The target was an IS200/IS605 family transposase from a candidate division TA06 bacterium: MPHSYSKIWVHLVWSTKDRPPYLTKDIKNKVIFHIKEKAKTEGIYVDTVNGVEDHVHCLIDLGLKRSIADTVNLLKGESSHWVNEQALMKFHFNWQIGYGAFSLGESQLDTVRHYILNQEEHHKVKTFVEEFDELLKTYKVAHDDKRP

The starting binder was a 125-residue nanobody: QVQLVESGGGLVQTGGSLRLSCAASGRTFSSRAMGWFRQAPGKEREFVSSIDWSGGDTFYANSVKGRFTISRDNAKNTVYLQMNSLKAEDTAVYYCAAPRLPIYVGPDEDNYAYWGQGTQVTVSS

Backbone model:
Amino acid sequence: MPHSYSKIWVHLVWSTKDRPPYLTKDIKNKVIFHIKEKAKTEGIYVDTVNGVEDHVHCLIDLGLKRSIADTVNLLKGESSHWVNEQALMKFHFNWQIGYGAFSLGESQLDTVRHYILNQEEHHKVKTFVEEFDELLKTYKVAHDDKRP
Amino acid sequence: QVQLVESGGGLVQTGGSLRLSCAASGRTFSSRAMGWFRQAPGKEREFVSSIDWSGGDTFYANSVKGRFTISRDNAKNTVYLQMNSLKAEDTAVYYCAAPRLPIYVGPDEDNYAYWGQGTQVTVSS
């Protein structure tokens, strides 16, 4: 029986290794669908997952079962394994080591969900590196150039 | 990427009303939060109000709550600031601003990367 209550929204961001645009639209849609379905099987609540050719955004309720690190390792590791198992690429696919994780309050949920769903439009003029730098600066996260 | 032009400023008496408009250009207006700031003579620029992409969430500085209303029309790429019950202390140049990160709706000026030229509001007694 549950004795603890939580609502812990986290915006996760990660990219393809070295950021090539490997997630063409058809492949991207398959990968995103797989991430969402596998998260459900593992008891990870995913509100929204979307991306473009070189990176993924995922909005989750972290819950009380796993750390952020364990959750991200599961989502990234399982999805890269699946991509390679399905031979979706002509080469061995990897995600970039590292990720961004940014918390949000319940009042921000709709706004962040919209942002994640609008990724294709957003990235017609803005690169992932630019977007990630904006996230770090806005959330005042100290960083070097070794981030995803 | 975002160009902003304010209009609607002018001279008004204490207790009066004005409606400011901010015309925005750019591909992502409908997905971007917007804000209003103001700067009175001899003072630092201060946050007035902000609005999320949909208009569902709005935020106000304490000094304007209940008197000012921010709204947006995404079909017209325009943000509005309805200013009622104006006071002499509201005299300032009003700036429309857009955040660096499209979802940011906070009051920290450093997170706003795009600014209009400003429109003067003068409240006389």

The site comprised largely helical stretches of the target, from Ser107 to Lys124 and from Glu130 to Thr138, along with its loop residues Lys126 and Lys140. Numbering is sequential along each chain and follows no antibody scheme. However plausible, all structures and binding effects here were computed, and none was measured. Each round modified the best design so far, the incumbent.

Round 1 changed Arg100 to Tyr and Tyr104 to Phe in the binder's CDR3, and the predicted effect was to weaken binding. Neither this variant nor the starting design could be placed reliably on the target, so no contacts explained the loss. The starting design remained the incumbent.

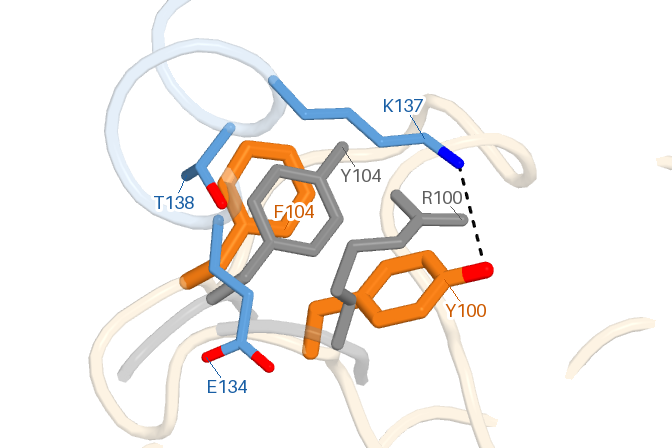
Arg100 to Tyr and Tyr104 to Phe, with old side chains gray, new ones orange, and target Glu134, Lys137 and Thr138 blue. In every panel, a dashed line is a polar contact in that particular model; only those that persist from model to model count as bonds in the text.

In round 2, Trp53 to Tyr in CDR2 helped modelled binding. The nanobody now took a defined position, with its Tyr53 against target Thr111 and His114. The smaller aromatic ring may have fitted this helix more easily than the indole. Tyr53 was carried forward.

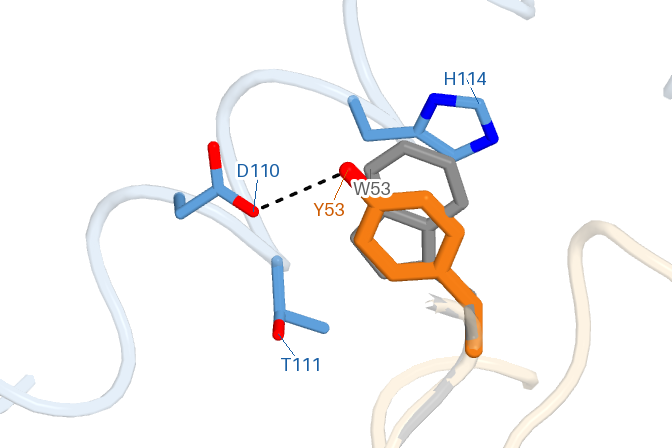
Trp53 to Tyr, beside target Asp110, Thr111 and His114.

Round 3 paired Ser31 to His in CDR1 with Asn111 to Arg in CDR3 and was predicted to enhance affinity over the incumbent. Binder Ser31 had hydrogen-bonded to target Asn118, whereas histidine lay against target Asp110 and His114. Binder Asn111 had rested on target Thr138, and the longer arginine hydrogen-bonded to that residue and to the backbone of target Glu134.

Elsewhere, binder Arg100 gained a salt bridge to target Glu134, while the binder's Asp52 and Tyr53 loosened their hold around target Thr111. Both substitutions were kept, though neither could be credited alone.

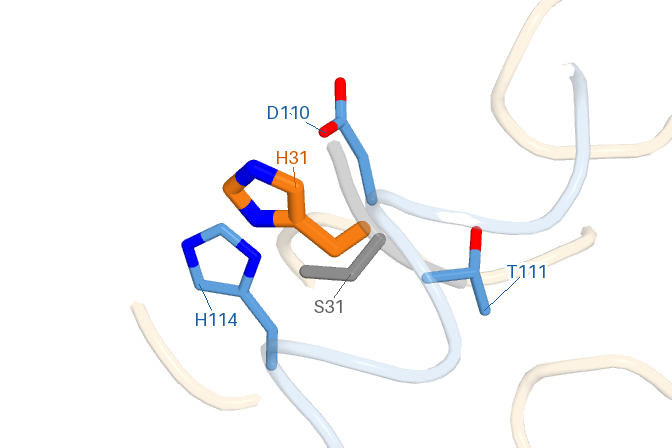
Ser31 to His near target Asp110, Thr111 and His114, with the old binder laid onto the new pose.

What Pro102 to Asn in CDR3 did to predicted binding in round 4 was weaken it greatly. The proline had sat against target Tyr115, and with asparagine the complex lost its definition. A flexible, polar residue probably replaced neither the ring's nonpolar surface nor its restraint on the loop.

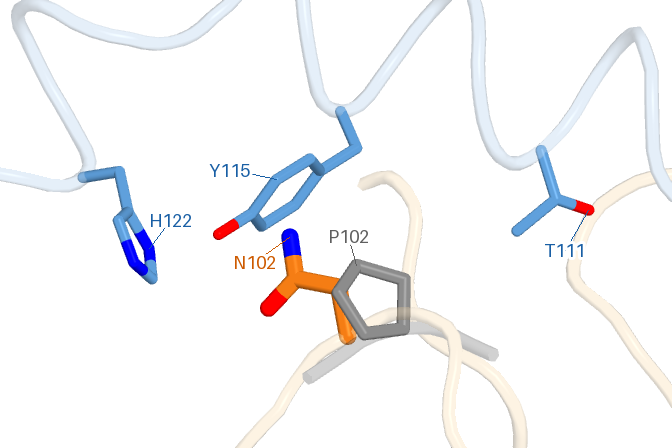
Pro102 to Asn, with target Thr111, Tyr115 and His122.

In round 5, Ile103 to Leu with Arg111 to Gln, both in CDR3, severely hindered computed binding. The isoleucine had contacted target Thr111, Thr138 and Tyr139, and the arginine had hydrogen-bonded to target Glu134 and Thr138. The variant had no dependable placement. Altered branching, the shorter neutral glutamine, or both could have been responsible.

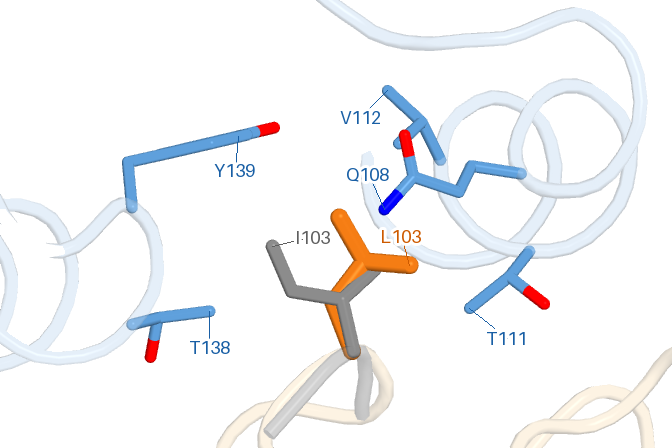
Ile103 to Leu, among target Thr111, Val112, Thr138 and Tyr139.

Tyr53 to Val in CDR2, in round 6, was predicted to reduce affinity sharply. The tyrosine by then only grazed target Thr111, yet valine left the binding mode uncertain. So light a contact did not explain the loss, although the results with tryptophan and valine together suggested a need for a medium-sized ring.

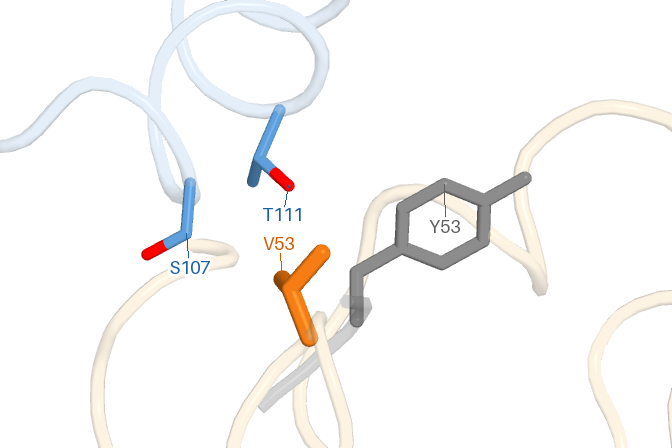
Tyr53 to Val, near target Ser107 and Thr111.

Round 7 changed Arg100 to Trp in CDR3, which strengthened predicted binding. The arginine had formed a salt bridge with target Glu134 but also pressed its positive charge close to target Lys126. Tryptophan spread across target His122, Lys126, Glu131 and Glu134 and hydrogen-bonded to the backbone of that histidine. Binder Arg111 took over the salt bridge, and binder Leu101 also reached target Glu134. Broader packing and relief of repulsion plausibly accounted for the gain, and Trp100 joined the incumbent.

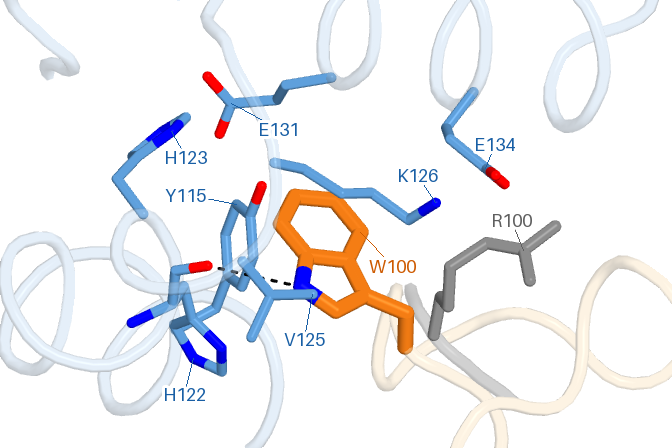
Arg100 to Trp, with target His122, Lys126, Glu131 and Glu134.

In round 8, the CDR3 pair Leu101 to Phe and Arg111 to Asn greatly hindered modelled binding. The leucine had nestled among target Tyr115, Glu134, Leu135 and Thr138, and the arginine had made its salt bridge and hydrogen bonds alongside. No reliable complex emerged. Phenylalanine may have been too bulky, and asparagine lacked the charge, but these effects could not be separated.

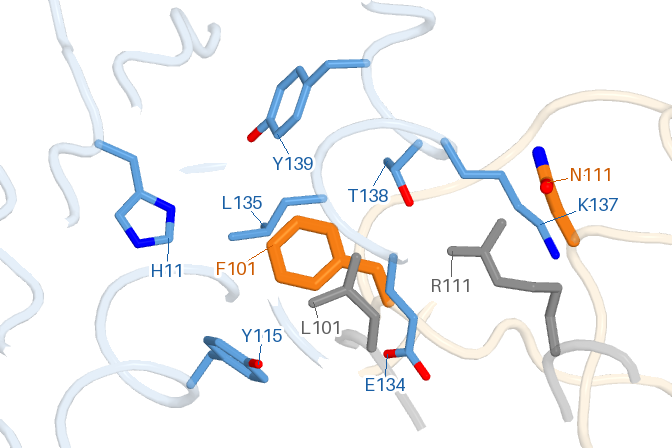
Leu101 to Phe and Arg111 to Asn, with target Tyr115, Glu134, Leu135 and Thr138.

Against the incumbent, round 9's Pro102 to Gly in CDR3 was expected to reduce affinity steeply. Where proline had leaned on target Tyr115, glycine merely brushed that ring and target Thr111. As with asparagine, lost packing and a looser backbone were likely causes.

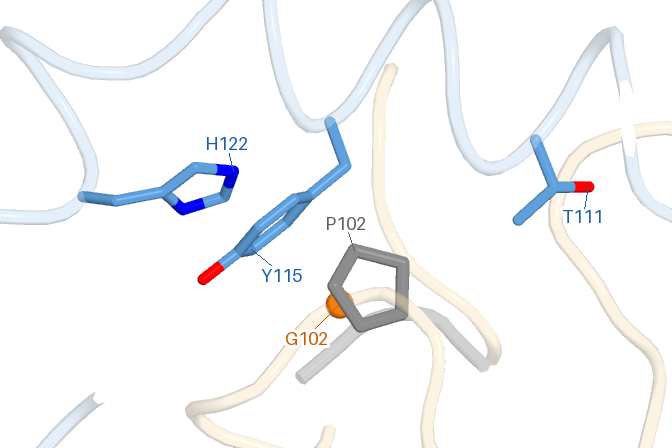
Pro102 to Gly, beside target Thr111, Tyr115 and His122.

What Asp57 to Leu in CDR2 did in round 10 was leave predicted binding about as it was. Neither side chain held a lasting contact with the target, consistent with the small effect of removing the charge. The incumbent kept Asp57.

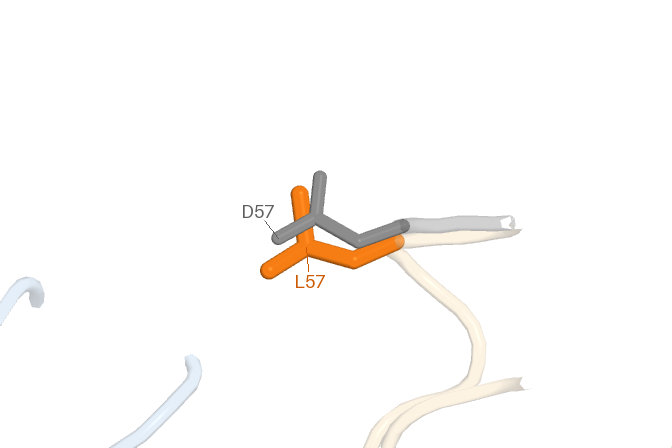
Asp57 to Leu, with no target residue close enough to draw.

In round 11, His31 to Ser in CDR1 with Arg111 to Tyr in CDR3 strongly hindered computed binding. The histidine had touched target Asp110 and hydrogen-bonded to target His114 and, through its own backbone, to target Thr111. The arginine had held target Glu134 and Thr138. The variant found no convincing orientation, perhaps because serine offered less surface, tyrosine could form no salt bridge, or both.

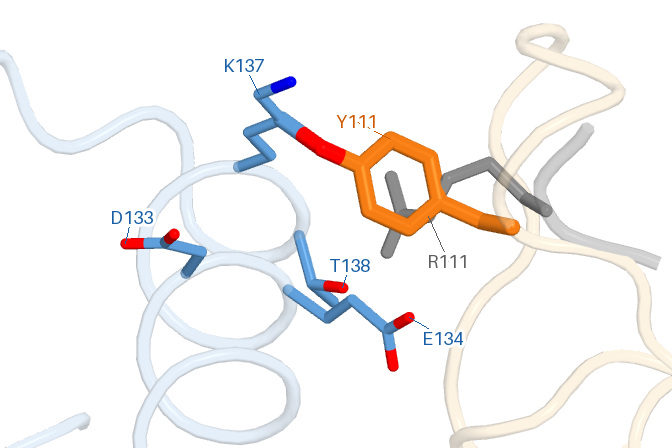
Arg111 to Tyr, near target Glu134, Lys137 and Thr138.

Round 12 combined Gly56 to Lys with Asp57 to Leu in CDR2 and was predicted to enhance affinity. Neither original residue had steadily engaged the target, nor did the lysine, but the leucine now met target Ser107. Binder His31 traded target Asp110 for Asn118, binder Asp52 regained a hydrogen bond to target Thr111, and binder Trp100 lost its bond to the target backbone. Since leucine alone had been neutral, the lysine seemed to matter indirectly, possibly by reshaping the loop. Both were carried forward.

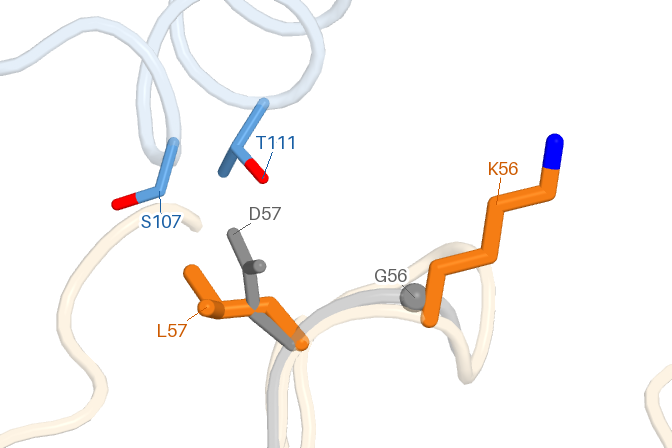
Gly56 to Lys and Asp57 to Leu near target Ser107 and Thr111, with the old binder laid onto the new pose.

Round 13 changed Ser54 to Arg in CDR2 and Leu101 to Phe in CDR3, greatly weakening predicted binding. The serine had skimmed target Asp110, and the leucine had fitted against target Tyr115, Leu135 and Thr138. The variant could not be positioned with confidence. Phenylalanine again accompanied a large loss, suggesting crowding, but it was never tested alone.

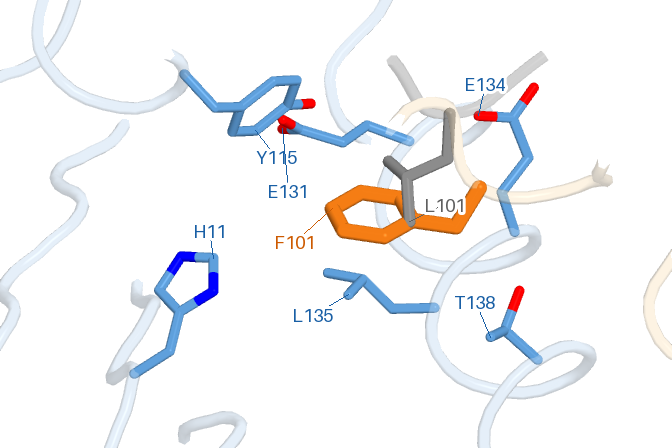
Leu101 to Phe, among target Tyr115, Glu134, Leu135 and Thr138.

In round 14, Ser54 to Glu severely hindered modelled binding. Glutamate reached target Ser107 but brought a negative charge near target Asp110, which serine had scarcely touched. Binder His31 lost contact with target Asn118, and binder Asp52 lost its hydrogen bond. Added charge and bulk apparently unsettled this edge, outweighing new contacts in CDR3.

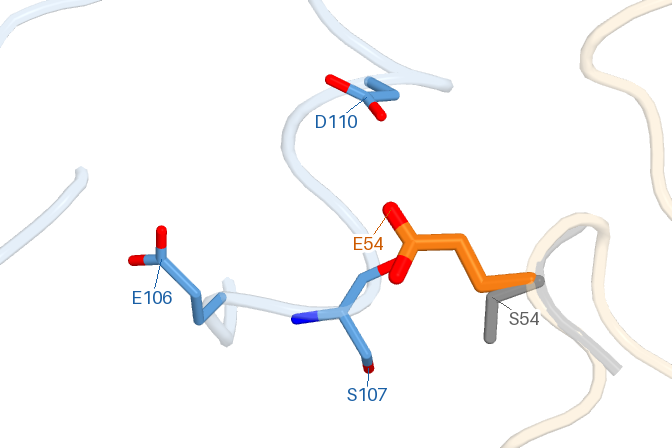
Ser54 to Glu near target Glu106, Ser107 and Asp110, with the old binder laid onto the new pose.

Ile103 to Met in CDR3, in round 15, was predicted to enhance affinity over the incumbent. Methionine kept isoleucine's contacts with target Thr111 and Tyr115 but dropped target Val112, while binder Leu101 exchanged target Tyr115 for Glu134. The contacts did not clearly explain the gain, though a flexible, unbranched chain may have fitted more comfortably. Met103 was retained.

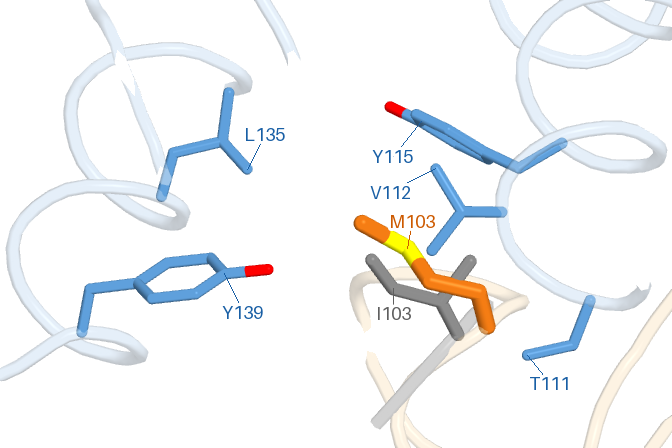
Ile103 to Met, with target Thr111, Val112 and Tyr115.

What Ser54 to Asp in CDR2 did to computed binding in round 16 was weaken it sharply. Serine's glancing contact gave way to like charges side by side at target Asp110, and the binder's Thr28 and His31 lost target Glu121 and Asn118, respectively. Repulsion was a likely contributor, and every variant here was consistent with a preference for a small, neutral residue.

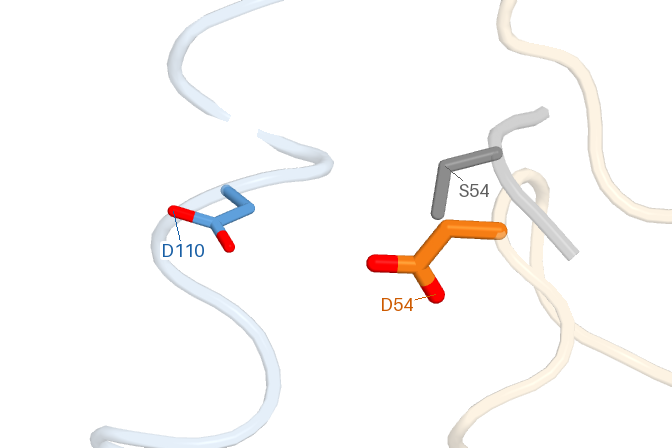
Ser54 to Asp, beside target Asp110.

The best design overall came from round 15, with a confidently modelled interface and far better predicted binding than the start. It carried Ser31 to His, Trp53 to Tyr, Gly56 to Lys, Asp57 to Leu, Arg100 to Trp, Ile103 to Met and Asn111 to Arg.

Its sequence was: QVQLVESGGGLVQTGGSLRLSCAASGRTFSHRAMGWFRQAPGKEREFVSSIDYSGKLTFYANSVKGRFTISRDNAKNTVYLQMNSLKAEDTAVYYCAAPWLPMYVGPDEDRYAYWGQGTQVTVSS

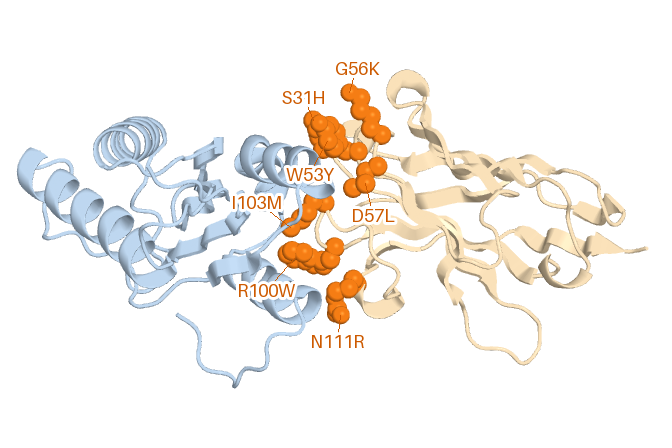
The whole final complex, with the target pale blue, the binder pale orange and side chains that differ from the start as orange spheres.

The predictions favored a binder with a hydrophobic CDR3 core. That meant a broad aromatic at position 100 across target His122, Lys126 and Glu131, leucine at 101 against target Leu135, and proline at 102 and methionine at 103 on target Tyr115. Around it they favored polar partners: arginine at 111 for target Glu134, histidine at 31 for target His114, and tyrosine at 53, which in the final complex hydrogen-bonded to target Asp110. Leucine at binder position 57 helped only alongside lysine at 56.

They most clearly disfavored replacing the binder's Pro102, shrinking its Tyr53 to valine, or putting an acid at its position 54. Phenylalanine at binder position 101 and removal of its Arg111 also looked unfavorable, although that evidence came only from paired substitutions.